# Side chains at work in a minibinder interface

The target was a dinitrogenase iron-molybdenum cofactor biosynthesis domain-containing protein from Bacillota.

Target sequence: MRIAIPVVSGEVFSPLANAEAFHFYEDDHGKIVREFLEPMEENGTDAAVGLLERYGIDALLCGTIDDTERTAVGMAGIMLFPGYSGKADDAALRFLSGSVVSDPNNHCNACGFKGACSLKDKGGCGGN

Starting minibinder: NSILTYEEMIELAEKLIENADEEELEIFYSNMKRFKKKGIRNDILRRYLLPFIAYVKEKRRAQ

Folding the sequences together gives this model.
Amino acid sequence: MRIAIPVVSGEVFSPLANAEAFHFYEDDHGKIVREFLEPMEENGTDAAVGLLERYGIDALLCGTIDDTERTAVGMAGIMLFPGYSGKADDAALRFLSGSVVSDPNNHCNACGFKGACSLKDKGGCGGN
Amino acid sequence: NSILTYEEMIELAEKLIENADEEELEIFYSNMKRFKKKGIRNDILRRYLLPFIAYVKEKRRAQ
Repeated sequence: MRIAIPVVSGEVFSPLANAEAFHFYEDDHGKIVREFLEPMEENGTDAAVGLLERYGIDALLCGTIDDTERTAVGMAGIMLFPGYSGKADDAALRFLSGSVVSDPNNHCNACGFKGACSLKDKGGCGGN
Repeated sequence: NSILTYEEMIELAEKLIENADEEELEIFYSNMKRFKKKGIRNDILRRYLLPFIAYVKEKRRAQ
């Protein structure tokens, strides 16, 4: 599965149209087997979605999204997963671990490191 | 919480998204069907469904 995250300085960035780059991740059985950064040369929602289509992206992880962006991503046949923040690498790992967490607090439900989960806010490993 | 089957996810979406725009529903269901056919796991499809439900509910309140 191919995953994209819009970034500025390695962190999840919104709006999608103004991202400096996309960080691409390819997973195999829940493990990242390939990753690279693809700079945006043009701004705008159409340029962003066109790039995602060109790279055959299955899933977009982002922070916030407006109606226009949501429609464009959906029409491109890309699954949308909003509510992410913080470092893109951490967001990708939380997503692949089967977590629904969009919280940068490293809740247990984003346990890429078994036994090392943060227990902040009690919303982690027991929440879902 | 129970793990939903694909069919149960579709039924849930239909009941919860009654006031969604028809075009948005068609785009969403088309994507669900396509990714299910590609072998995307149901836990991923469930996580795709939930933000869409939240979006539809928020859009309804804004009107």

Every structure here, and every gain, loss or tie, was computed rather than measured.

## Helix 2 and its neighbours

We begin with N31T, which was predicted to bind more loosely than the starting design, our first incumbent. On the binder's helix 2, N31 had hydrogen-bonded to the backbone of target G74 and rested against G77. Threonine is shorter and may not have reached that backbone, though the variant's placement was too uncertain to tell.

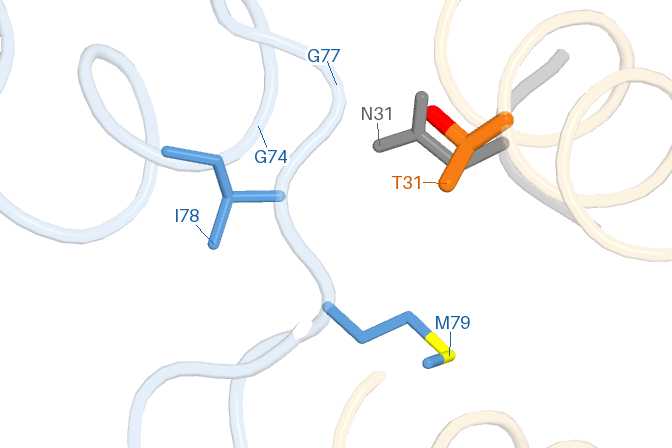
N31T beside target G74 and G77, with the old side chain gray, the new one orange and target residues blue. Only one of the repeated predictions is pictured each time, with dashes for its possible hydrogen bonds; the description keeps to bonds found in a majority of the models.

K38H is worth a look, because it severely impaired predicted binding. The binder's K38 had formed a salt bridge with target D58. No reliable complex emerged, but histidine, shorter and mostly uncharged, would presumably be a poor partner for that carboxylate.

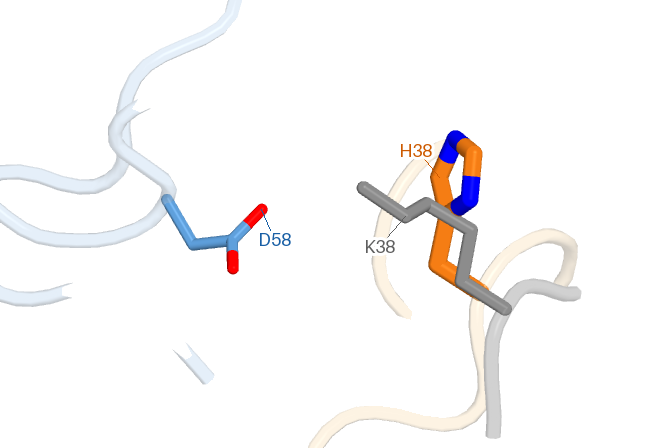
K38H near target D58, with the variant laid onto the incumbent's pose.

The E24L/F35W/L49A variant's affinity was estimated to be close to the incumbent's, and it was not kept. Binder F35 had lain against target D58, G77 and M79; tryptophan covered G77, I78 and M79 and hydrogen-bonded to the G77 backbone. Binder position 24 lost a faint touch on target T71, while 49 had no lasting contact either way. The binder shifted, and gains may have offset losses.

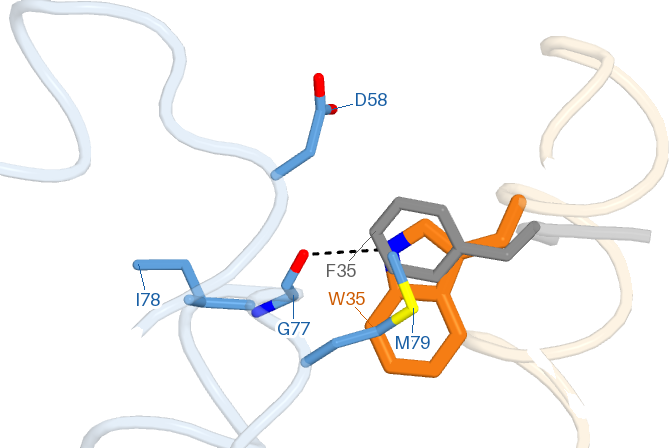
F35W with target D58, G77, I78 and M79.

With I27V/F35V/R47M, binding was expected to be far poorer, and the model found no convincing arrangement. Binder I27 had packed against target G74 and M75, and F35 against the patch around M79. R47, on helix 3, had lain along target F81, F95, G98 and V100, hydrogen-bonding to the backbones of F95 and S99. Shortening any of these side chains could have contributed.

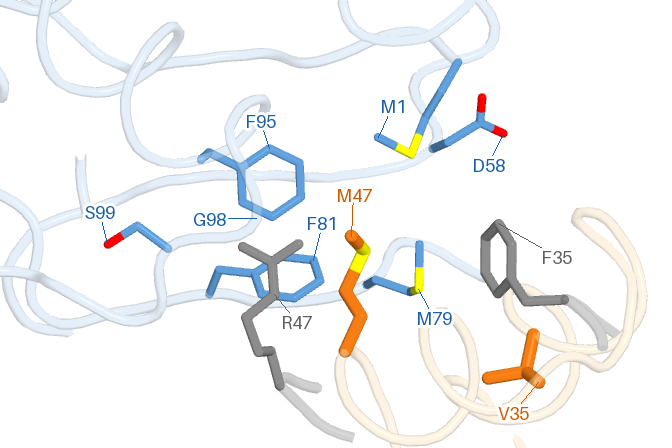
R47M and F35V near target D58, M79, F81 and F95, with the variant laid onto the incumbent's pose.

## Helix 3 and the N-terminus

Where R47V was made alone, computed affinity fell steeply and the pose became uncertain. A small, branched valine probably could not span the target surface around F81 and F95, and its side chain offers no hydrogen bond.

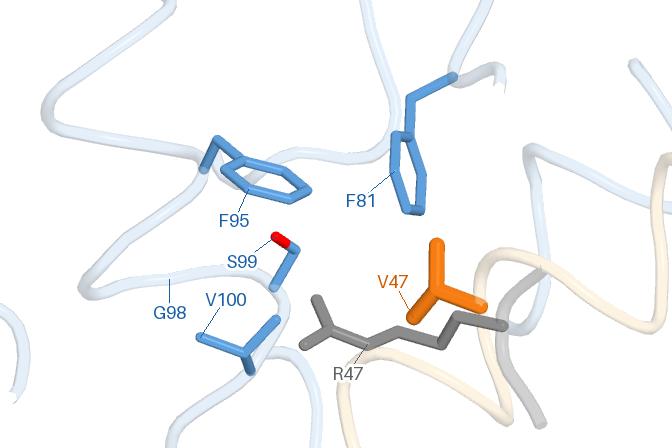
R47V with target F81, F95, G98, S99 and V100.

Next under evaluation was N1S, predicted to bind more tightly, and it became the incumbent. Neither residue at the binder's tip held a contact with the target. The pose shifted and binder I40 settled against target M79, but nothing at the mutated site explained the gain.

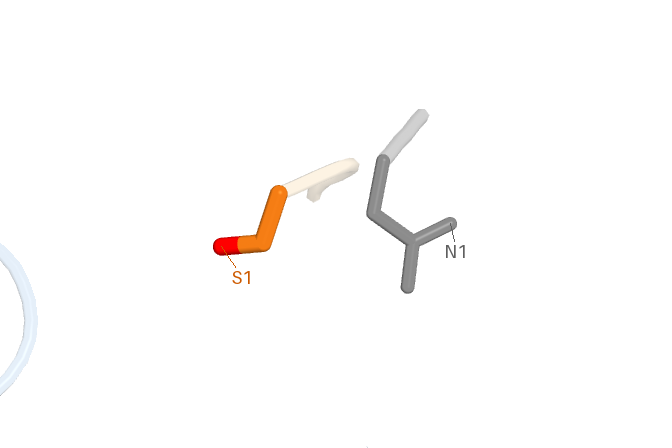
N1S, with the old binder laid onto the new pose and no target residue near enough to draw.

Y55D deserves attention, because it greatly weakened modelled binding. The binder's Y55 had hydrogen-bonded to target D67 and leaned on D67 and R70. Aspartate removed the ring and may have been repelled by D67, although there was no trustworthy pose to check.

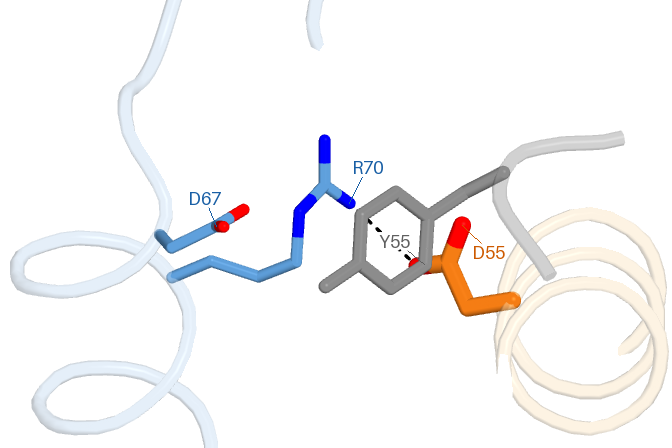
Y55D with target D67 and R70.

The P51N variant's affinity was estimated to be higher than the incumbent's, and it was carried forward. Binder P51 had touched target P82 in the starting design, but no longer did so steadily. Asparagine regained that contact, while binder I40 left target M79 and binder I44 left target F81. Removing a proline may also have eased strain in helix 3.

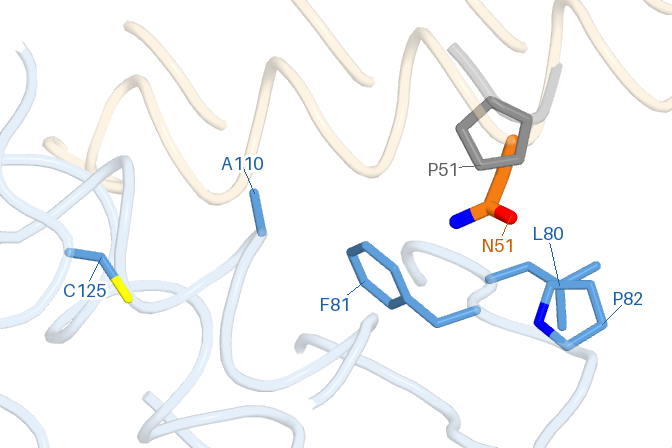
P51N near target L80, F81 and P82.

## Helix 1 and the loop before helix 3

With L16E/R41S, binding was expected to be better, and both mutations joined the incumbent. Binder position 16, on helix 1, had no stable target contact before or after. In the loop, S41 gave up the arginine's hydrogen bond to target S99, while binder I40 returned to target M79. That repacking may have helped, but neither mutation could be credited separately.

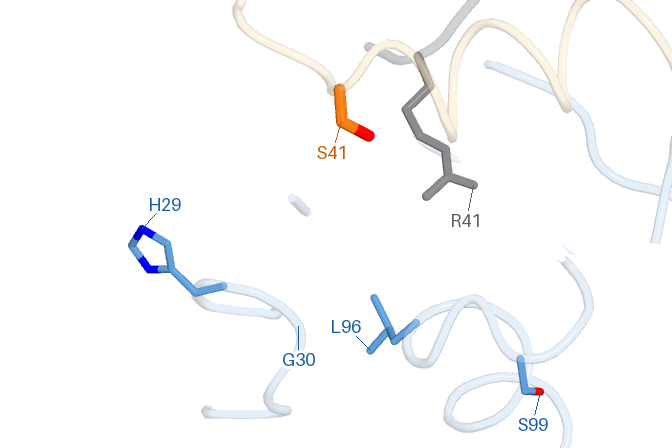
R41S with target H29, G30, L96 and S99.

## Where helices 2 and 3 meet the target

Where L45K/Y48G/Y55F was made, predicted affinity dropped sharply. Binder Y48 had covered target M79 and F81, whereas glycine only grazed F81. Binder K45 lost the leucine's slight touch on M79, and F55 kept target R70 but lost D67, having no hydroxyl to offer. Helix 2 gained some contacts but lost the hydrogen bond from N31 to target G74. The blame could not be apportioned.

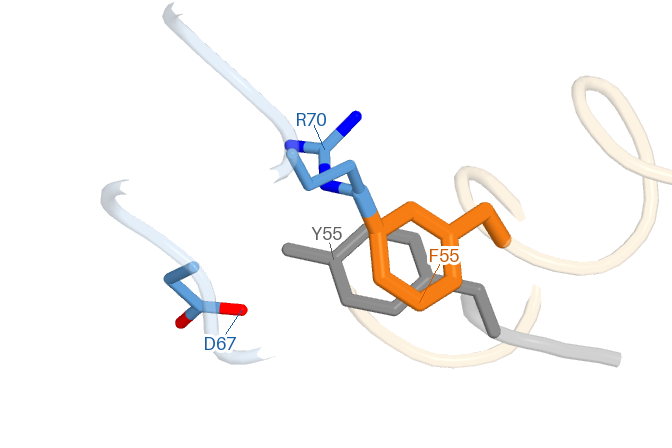
Y55F with target D67 and R70.

The next mutation, D43S, gave a binder modelled to be about as tight as the incumbent, which stayed. Binder D43 had only brushed target V101, and serine made no lasting contact. Binder R34 also lost its packing against target G77, apparently at little cost.

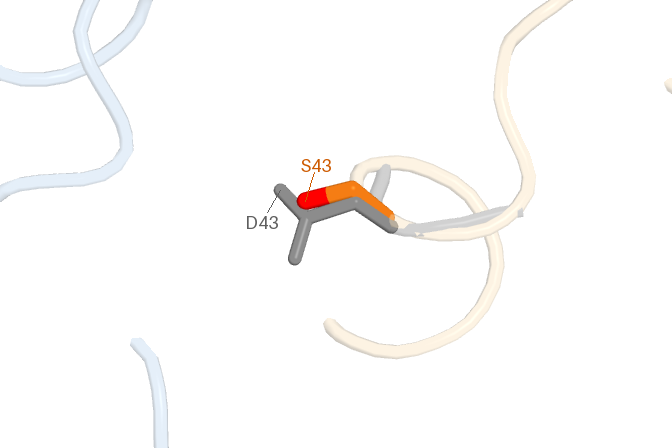
D43S, with the old binder laid onto the new pose and no target residue within drawing range.

E24Q/R47L merits a look, because it impaired predicted binding. Binder E24 had sat near the like charge of target D67; glutamine instead packed against target R70 and hydrogen-bonded to T71. Binder L47 lay against target F81 and F95 but lacked the arginine's hydrogen bond to the F95 backbone, and binder I40 came off target M79. Those losses may have outweighed the new contacts.

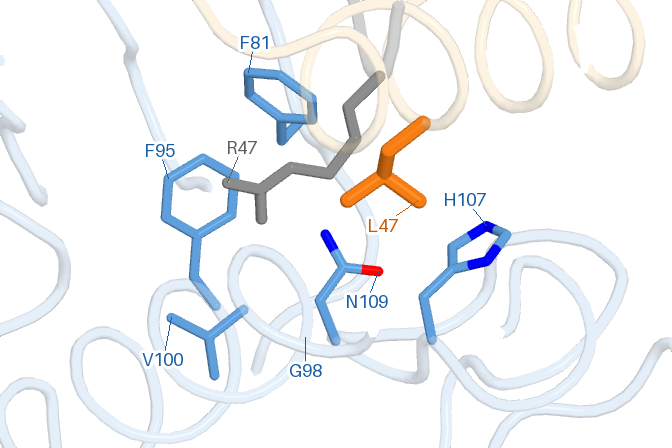
R47L near target F81, F95, G98 and V100.

The Y48L variant's affinity was estimated to be far below the incumbent's. Leucine still reached target M79 and F81, and even added L80. But the binder moved, and its N31 and R34 lost their hold on target G77, including R34's hydrogen bond to the backbone. The tyrosine may therefore have helped seat the neighbouring helix.

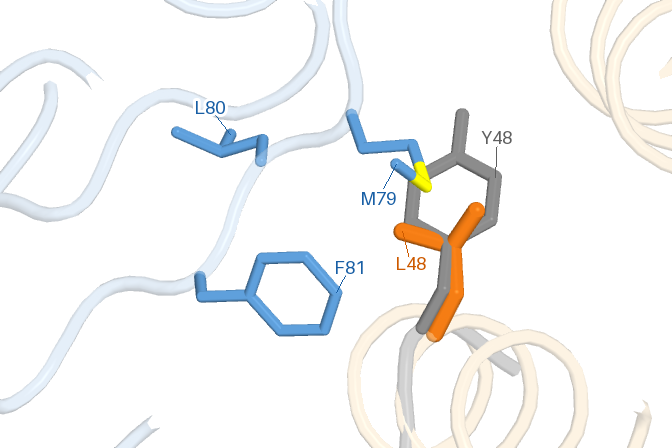
Y48L with target M79, L80 and F81.

With N31S, binding was expected to be poorer. Serine lost the hydrogen bond to target G74 and only skimmed G77, while a salt bridge between binder K59 and target D67 also disappeared. Like threonine earlier, it was polar but probably too short to stand in for asparagine.

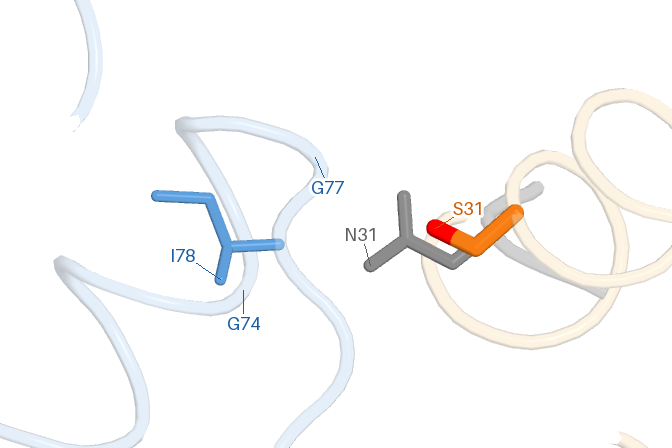
N31S with target G74, G77 and I78.

Where N19D/E24Q/R46Q was made, computed affinity climbed, and this variant became the incumbent. Binder positions 19 and 46 had no persistent target contacts in either form. Q24 again traded a like-charge approach to target D67 for packing against R70 and a hydrogen bond to T71, which binder I27 now also touched. That offered a plausible explanation, though E24Q was never tested alone.

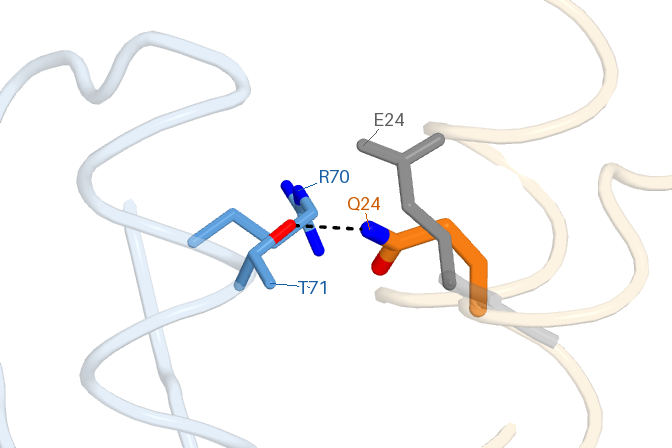
E24Q with target R70 and T71.

Then R47L was evaluated by itself, and was predicted to bind about as tightly as the incumbent, so arginine stayed. Leucine gave up the hydrogen bond to target F95 but spread across F81, F95 and V100. Hydrophobic packing apparently compensated here. Since E24Q/R47L had fared worse earlier, the surrounding sequence seemed to matter.

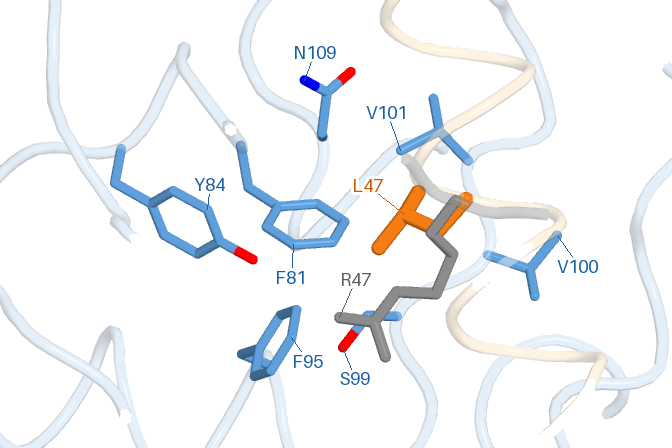
R47L near target F81, Y84, F95 and V100.

## The interface as a whole

The best design carried N1S/L16E/N19D/E24Q/R41S/R46Q/P51N. It had a confidently modelled interface and was predicted to bind far better than the starting design.

Final sequence: SSILTYEEMIELAEKEIEDADEEQLEIFYSNMKRFKKKGISNDILQRYLLNFIAYVKEKRRAQ

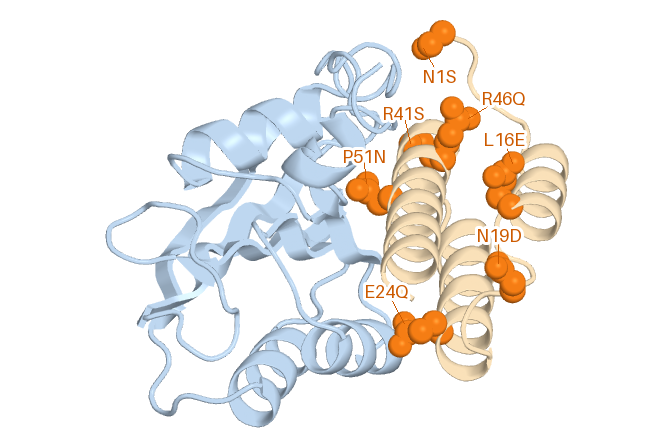
The final complex, with the target pale blue, the binder pale orange and side chains changed from the start as orange spheres.

So what did this target want? On binder helix 2, the predictions favored polar side chains with enough reach: asparagine at 31 for the backbone of target G74, and lysine at 38 for target D58. Binder R34 bonded to the backbone of target G77, while I27 and an aromatic residue at 35 supplied packing. A neutral glutamine at 24 appeared to suit target R70 and T71.

On helix 3, they favored tyrosine at 48 over target M79 and F81, asparagine rather than proline at 51 beside target P82, and tyrosine at 55 against target D67 and R70. Binder K59 added a salt bridge to D67, and the hydrophobic I40 and I44 covered target M1 and M79. Binder position 47 accepted arginine or, in the final background, leucine against target F95.

The predictions argued against shortening binder residues 31 and 38, placing valine at 47, removing the ring at 48, or putting aspartate at 55. They also favored some changes with no direct target contact, so the seating of the whole binder deserved as much attention as each mutated side chain.